# Minibinder replacements against tRNA (guanine(9)-N(1))-methyltransferase

The target is tRNA (guanine(9)-N(1))-methyltransferase from Polyphaga.

Target sequence: MTENSTNSMETLPDATSERIESNLGQSERLSAEALNSPISTEHGDEKFNGVEISKLTKRQLKKYHKYMQWQKAKKEKRSKEKQKSKEKRKHAKLNNIDLGPSRKELKRKTMEASPCQTAVCIDLSFEDLMIDKDMAKTVKQILRVYTENRRASAPMQLHLSSFKGRSKEEMERHNGYQHWDIHFHESHYLDIFPRDKLVYLTSDSDNVIHNLEDDKVYIIGGLVDHNGHKGICYNKAVEEGIAHGQLPIGEYFWMKQRKVLTINQVFEILIRVSEGKTFKEAFELILPRRKEIVSLTKTPEKTKCD

Starting minibinder: MEEEFRRIVEELENNPEAVRRLMRFLTKYLGAAMERGENNDERGRQLVELLRMLRRLRLRQWEEEARRSS

Computed backbone of the complex, before any changes:
């Protein structure tokens, strides 16, 4: 059941609802709902919860009609949504019409129309270091990155480098991903961007980044199990002779243990800073609220009642 | 007019710094217009199209520079 299951719900909590799509859909729906239905048919006699329609009490008949109306409305809604989308695509294809951005899409902010110049590249060259479970986690974090960038007031310029092999196979599980507002590159980032424009973000760097520059490309390592691969992003940056730096977390927060931010957490911090927030403000919005991460304006000794 | 436009594009292709400066100006102008709600008229659409062209040009310039540095 999706949020569209707004039907009155005496009997059917939601064995079933969906997202917005089109109005004039034709139902190609599977008969799966019929298999799980209180409706059955034997020798031409339709039954509701095992009782023939002709033998239902008044109360049972009322429930039956509510169920049938609910099912019909649900099916019609899904069909209309599918059909509208299908007809729009068919019309455009038949007439060689570039659908172009709708008025709504022009208000939806794209990378090409964004006033933000900040460029971010997620480095996907670590697939040999990850099991399939970690690959799935990495792609899930990239999905979150895309979602947050699409929703930003001014999207950043988002790139994926080394997007091939297992990373690409895992991304292909997401139907329609090739239309996502992302620059996909099979090439290594050194084949895409000049060396002097690159800054590899890594907590192992002694350099601290205090500003985002509009002529730089900030690289985020595309891996999730850093504990087994300590320093790999830093060492890669040094070996390749590119700049590297860490976010200024330690200037504002004390942490009991070294904490590795997820790909999407790093990206979301960068979005907030690109929007004009300080790094401190961005950290306060994005970092988890756990005992292991304490703001430097508030010390643990004070909370211990010294 | 078409010849003038072609000549301007050729000049930008050979001047990455001019492209960078122009993009910086346009993005600041566009950002301010967006805050005022003034980015949906014909001028705003033209500025977005110019920015799109400049971004594609800048990426191409970067790719060429990366190739020469390898």
């Amino acid at each position: 059941m999706t949020e569209n299951s707004t039907n009155s719900m005496e009997t059917l909590p939601d064995a079933t609802s969906e997202r917005i799509e089109s109005n004039l859909g034709q139902s190609e729906r599977l008969s799966a709902e019929a298999l799980n239905s209180p409706i059955s048919t034997e020798h031409g006699d339709e039954k509701f919860n095992g009782v023939e329609i002709s033998k239902l009490t008044k109360r049972q008949l009322k429930k039956y009609h509510k169920y049938m109306q609910w099912q019909k409305a649900k099916k019609e809604k899904r069909s209309k949504e599918k059909q509208k989308s299908k007809e729009k695509r068919k019309h455009a294809k038949l007439n060689n019409i570039d659908l172009g951005p709708s008025r709504k899409e022009l208000k939806r902010k794209t990378m090409e129309a964004s006033p933000c110049q900040t460029a971010v590249c997620i480095d996907l060259s670590f697939e040999d270091l990850m099991i399939d479970k970690d690959m799935a986690k990495t792609v899930k974090q990239i999905l979150r990155v895309y979602t947050e960038n699409r929703r930003a007031s001014a999207p950043m310029q988002l790139h994926l480098s080394s997007f091939k092999g297992r990373s690409k196979e895992e991304m292909e599980r997401h139907n329609g991903y090739q239309h996502w507002d992302i620059h996909f590159h099979e090439s290594h980032y050194l084949d895409i961007f000049p060396r002097d424009k690159l800054v590899y973000l890594t907590s192992d760097s002694d350099n601290v980044i205090h500003n985002l520059e509009d002529d730089k490309v900030y690289i985020i390592g595309g891996l999730v199990d850093h504990n087994g691969h300590k320093g790999i992003c830093y060492n890669k940056a040094v070996e390749e002779g590119i700049a590297h730096g860490q976010l200024p977390i330690g200037e504002y927060f004390w942490m009991k243990q070294r904490k590795v931010l997820t790909i999407n957490q790093v990206f979301e911090i960068l979005i907030r800073v690109s929007e004009g927030k300080t790094f401190k403000e961005a950290f306060e919005l994005i970092l988890p609220r756990r005992k292991e991460i304490v703001s430097l304006t508030k010390t643990p000794e004070k909370t211990k009642c010294d | 007019m078409e010849e003038e436009f072609r000549r301007i594009v050729e000049e930008l292709e050979n001047n990455p710094e001019a492209v960078r400066r122009l993009m910086r100006f346009l993005t600041k102008y566009l950002g301010a217009a967006m805050e005022r709600g003034e980015n949906n008229d014909e001028r705003g659409r033209q500025l977005v199209e110019l920015l799109r062209m400049l971004r594609r040009l800048r990426l191409r310039q970067w790719e060429e520079e990366a190739r020469r540095s390898s």

All structures and outcomes here are computed, not measured, and real binding may differ.

## 1. N40→Q + L51→Q + R56→H + E65→M

Predicted affinity decreases sharply from the starting design. The binder cannot be placed reliably, so its new contacts are unknown. R56, on the binder's third helix, forms a salt bridge with target E112 that a shorter, mostly neutral histidine is unlikely to keep, though any of the four replacements could contribute. The start remains the working design.

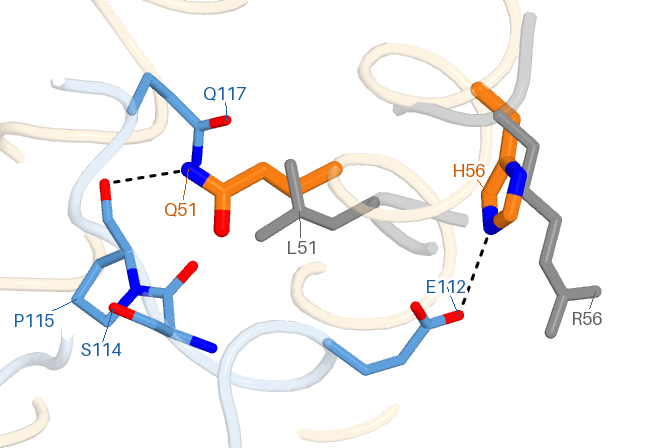
L51→Q and R56→H, with old side chains gray, new ones orange, and target E112, S114, P115 and Q117 blue. In every panel, a dashed line is a polar contact in that particular model; the text goes by what most predictions agree on, which may be fewer bonds.

## 2. M23→S + N40→A + R58→Q + E63→D

This candidate is a much poorer predicted binder and is dropped. No dependable pose emerges. In the working design, R58 hydrogen-bonds to the backbone of target D214 and E63 rests against target I192. The shorter replacements may fail to reach those partners.

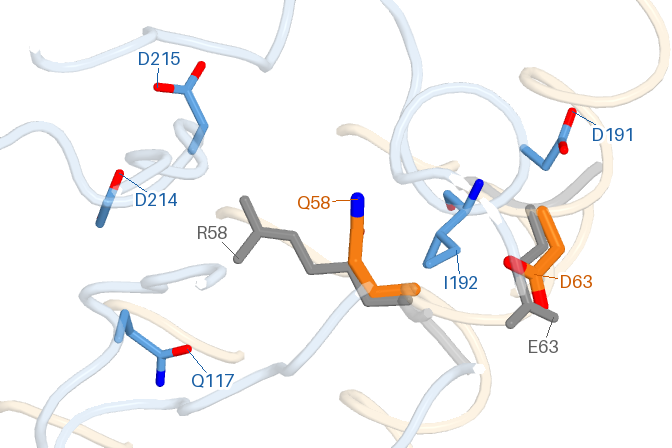
R58→Q and E63→D overlaid on the earlier pose, near target I192 and D214.

## 3. R24→K + N40→F + V48→P + A66→L

These replacements are expected to reduce affinity and are not kept. The binder changes pose, with L66 meeting target R108 and K109, whereas A66 lies against target D191 and F193. Binder K24 loses the salt bridge to target D214, and P48 loses valine's contact with target A113. Proline may also distort the third helix.

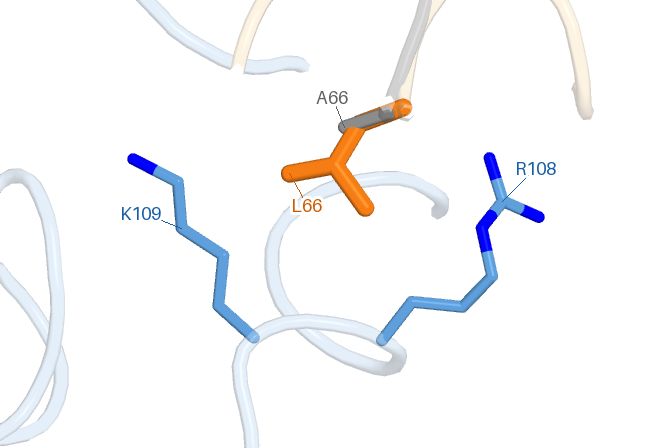
A66→L beside target R108 and K109, with the old binder overlaid on the new pose.

## 4. R55→I + R56→L + E65→Y + A66→G

Predicted affinity is essentially unchanged, and the working design stays. Binder R55's hydrogen bonds to the backbone of target M111, E112, S114 and C116 disappear, as does R56's salt bridge. The binder moves to another patch, where I55 meets target L61, Y64 and H65, and L56 also meets that histidine. The tie therefore says little about isoleucine's fit at the original site.

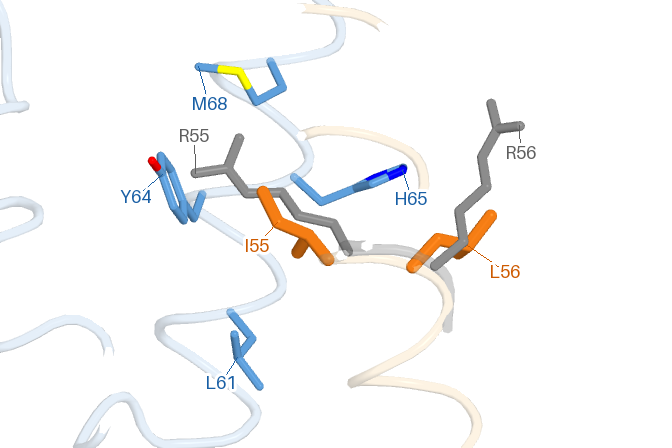
R55→I and R56→L near target L61, Y64 and H65, with the old binder overlaid on the new pose.

## 5. E2→D + R20→H + T27→A + E49→R

The candidate outperforms in silico and becomes the working design. On the binder's second helix, H20 settles against target D214 and D215, which R20 only grazes, while the smaller A27 keeps contact with target P115 and Q117. Binder positions 2 and 49 have no persistent partner before or after. A closer fit of the second helix is plausible, but no replacement is tested alone.

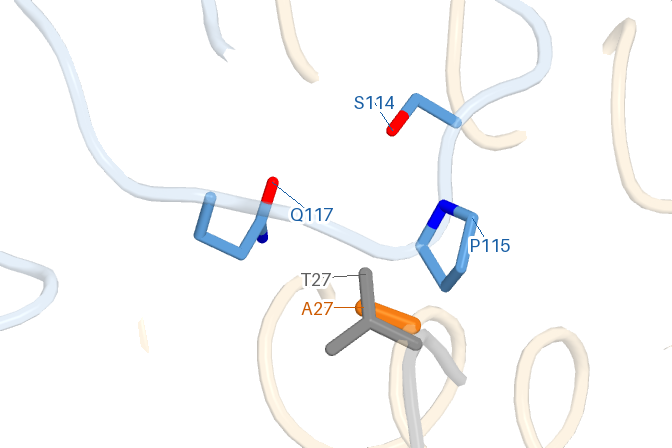
T27→A beside target S114, P115 and Q117.

## 6. E10→R + F25→L + N40→Y + L59→M

Predicted affinity increases, and all four replacements join the working design. In the binder's loop, N40 has no lasting contact, whereas Y40 lies against target R103, L106 and K107. An aromatic ring suits leucine and the hydrocarbon stems of basic residues. Flexible M59 fits against target H159 and F193, where leucine only skims the surface. Either gain could matter, while binder positions 10 and 25 stay off the interface.

Binder V48 also gains contact with target L106, and binder R49 with target G100. Binder R58 now sits near the like charge of target K197.

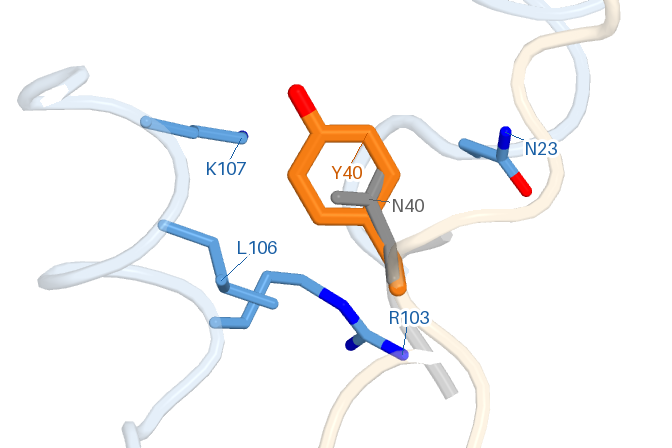
N40→Y near target R103, L106 and K107, with the old binder overlaid on the new pose.

## 7. R24→H + A27→L + R45→E + A66→S

A large drop in predicted affinity rules this candidate out. Its placement is uncertain, leaving only the old contacts as clues. The replacements endanger binder R24's salt bridge to target D214 and R45's hydrogen bond to the backbone of target P101. Leucine may also crowd the space beside target P115 and Q117.

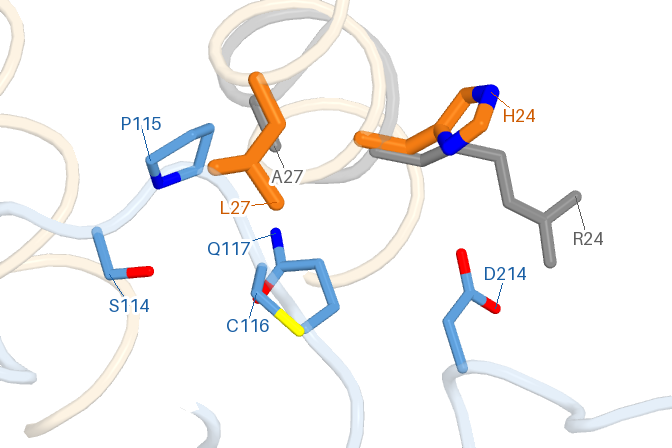
A27→L and R24→H overlaid on the earlier pose, near target P115, Q117 and D214.

## 8. L30→A + E38→D + R49→N + E63→R

The result is a poorer predicted binder, which is set aside. In the working design, R49 touches target G100 and forms a salt bridge with target D98; neutral N49 touches target P101 instead. Binder A30 only brushes target P115, which A27 also loses. Binder R63 trades contact with target I192 for a hydrogen bond to target H185. Gains elsewhere, including binder L51 against target P115, apparently fail to compensate.

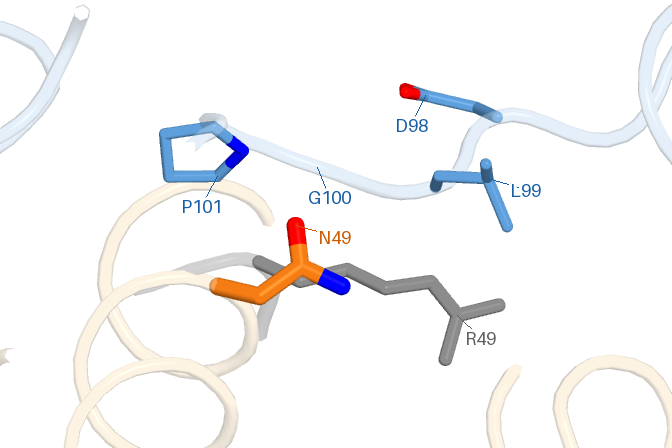
R49→N beside target D98, G100 and P101.

## 9. Q46→H + R52→K + R55→K + A66→G

This candidate underperforms by a wide margin in silico and is discarded. Binder K52 still touches target E112 but lacks arginine's salt bridges to it and to target D98. K55 keeps hydrogen bonds to the target backbone, yet loses those to target C116 and Q117. Binder G66 gives up alanine's packing against target D191 and F193. Arginine's branched hydrogen-bonding group may matter beyond its charge, although glycine could also loosen the helix.

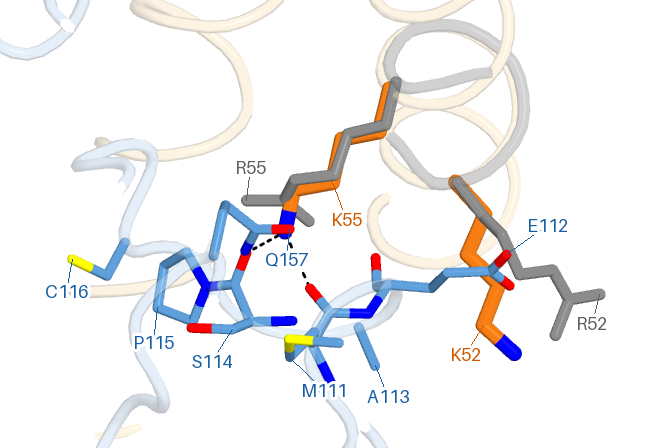
R55→K and R52→K near target E112, S114, C116 and Q157.

## 10. H20→R + A27→T + Y40→N + R49→E

Restoring these four starting residues is expected to reduce affinity, so the working design stands. Binder N40 loses tyrosine's contacts with target R103, L106 and K107, and E49 loses the salt bridge to target D98, whose charge it now shares. These losses may outweigh a new salt bridge from R20 to target D215 and a hydrogen bond from T27 to target Q117.

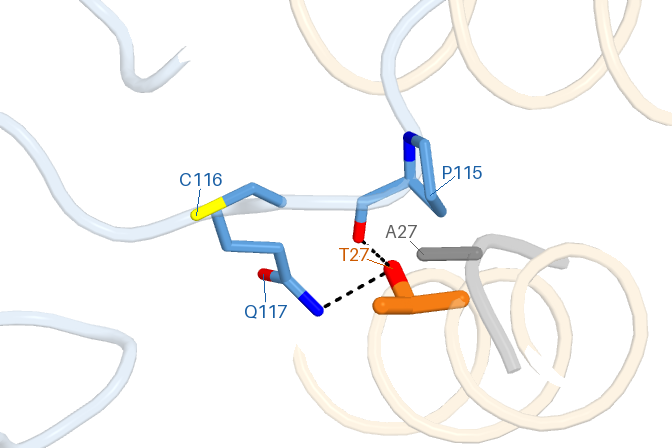
A27→T beside target P115, C116 and Q117.

## 11. H20→R + G37→D + V48→Y + E63→L

Predicted affinity decreases steeply, and nothing is carried forward. In the working design, V48 nestles among target P101, L106 and A113, where tyrosine may be too bulky. With no trustworthy pose and three other replacements, that explanation is tentative.

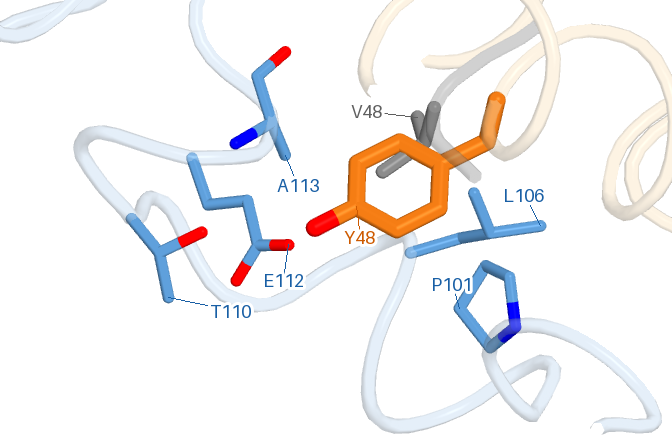
V48→Y among target P101, L106 and A113.

## 12. Y40→D + R45→V + R55→Y + A66→F

This set makes a far poorer predicted binder and is not adopted. The candidate finds no clear position on the target. Aspartate lacks binder Y40's broad packing surface, valine's side chain cannot hydrogen-bond to target P101, and tyrosine is unlikely to reproduce R55's bonds to the backbone of target E112, S114 and C116. Several anchors probably fail together.

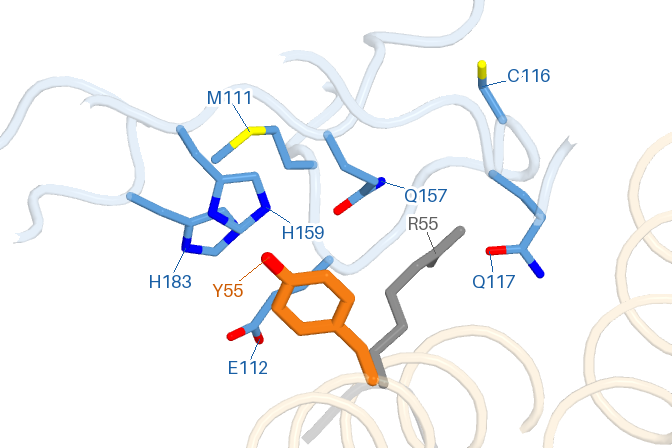
R55→Y overlaid on the earlier pose, near target E112, C116, Q117 and Q157.

## 13. Y40→N + V48→S + R49→K + R58→W

These replacements are expected to reduce affinity greatly, leaving the working design in place. Binder N40 again loses the patch around target L106, and S48 retains only a faint contact with target A113. Despite its positive charge, K49 does not keep the salt bridge to target D98. W58 removes the like-charge pairing with target K197 but makes little contact itself. Lost grip along target residues 98–107 is a likely cause.

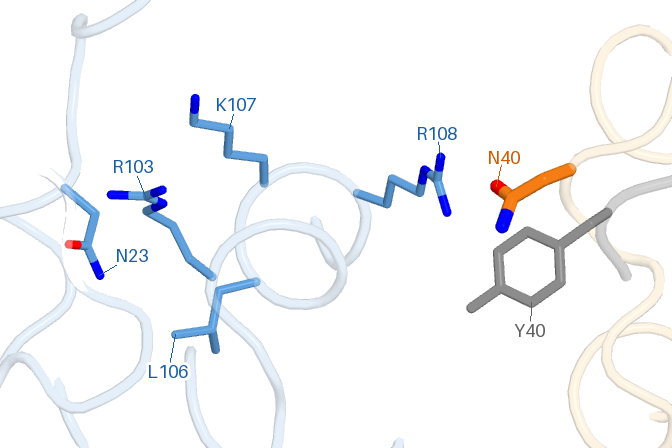
Y40→N near target R103, L106 and K107.

## 14. H20→K + R52→Y + R56→Y + E63→V

In silico, the candidate underperforms severely and is dropped. Its pose is unresolved. Neutral tyrosines cannot replace the salt bridges from binder R52 and R56 to target E112, or from R52 to target D98. Binder H20's hydrogen bond to target D214 is also at risk.

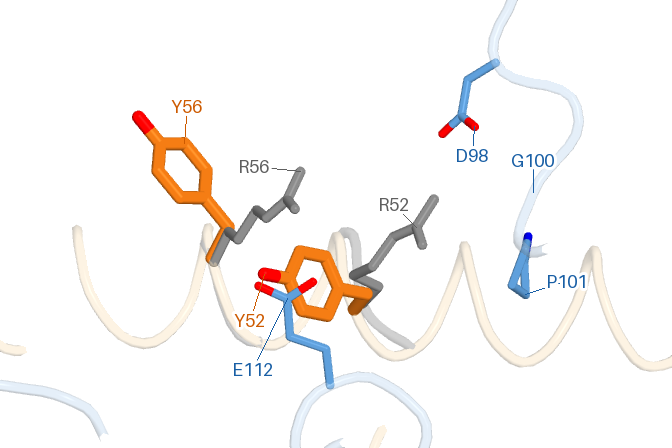
R52→Y and R56→Y overlaid on the earlier pose, near target D98 and E112.

## 15. A27→L + G31→L + R55→I + E65→D

Predicted affinity falls far below that of the working design, which is retained. No reliable pose appears, even at the alternative patch seen in candidate 4. Isoleucine cannot supply binder R55's side-chain hydrogen bonds, and the two leucines may crowd target P115.

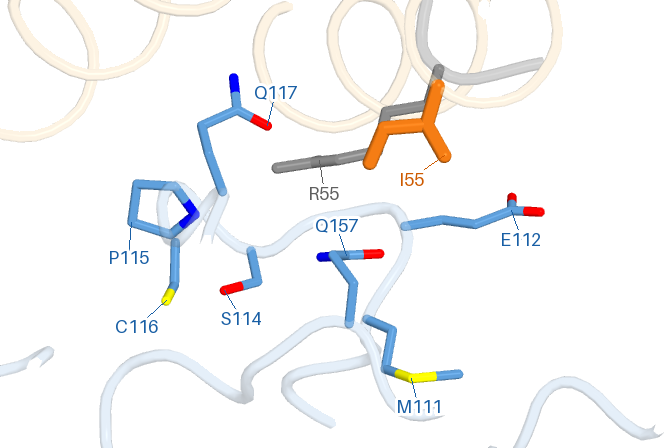
R55→I overlaid on the earlier pose, near target E112, S114, C116 and Q117.

## The final design and what the predictions favor

Candidate 6 is the best predicted binder overall, with a confidently modelled interface. It differs from the start by E2→D + E10→R + R20→H + F25→L + T27→A + N40→Y + E49→R + L59→M.

Final sequence: MDEEFRRIVRELENNPEAVHRLMRLLAKYLGAAMERGENYDERGRQLVRLLRMLRRLRMRQWEEEARRSS

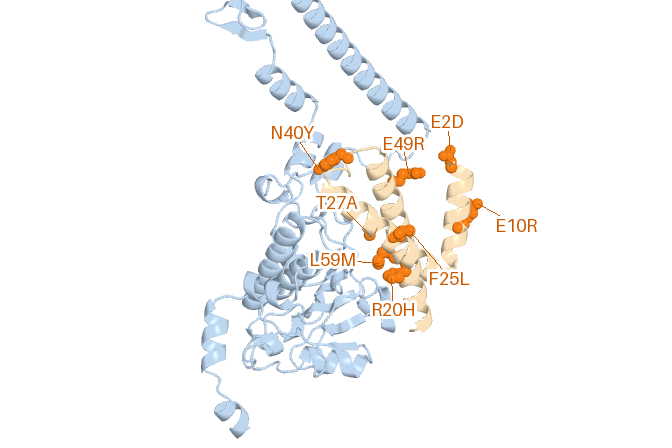
The final complex, with the target pale blue, the binder pale orange and side chains that differ from the start as orange spheres.

Because replacements come in groups, preferences at single positions are inferences. At this site, the predictions favor arginines along the binder's third helix: R49, R52 and R56 pair with the target's acidic D98 and E112, while R45 and R55 hydrogen-bond to its backbone.

Around that polar core, they favor an aromatic residue at binder position 40, a compact hydrophobic one at 48 and a flexible hydrophobic one at 59. Binder W62, which is never varied, and A66 cover the area around target F193. On the second helix, the favored arrangement has small A27 and hydrophobic L30 against target P115, with H20 and R24 facing target D214.

The predictions argue against combinations that add bulk at binder positions 27, 31 or 48, put proline in the third helix, or strip away the ring at 40. They also argue against giving up the central arginines at this site, even for lysine.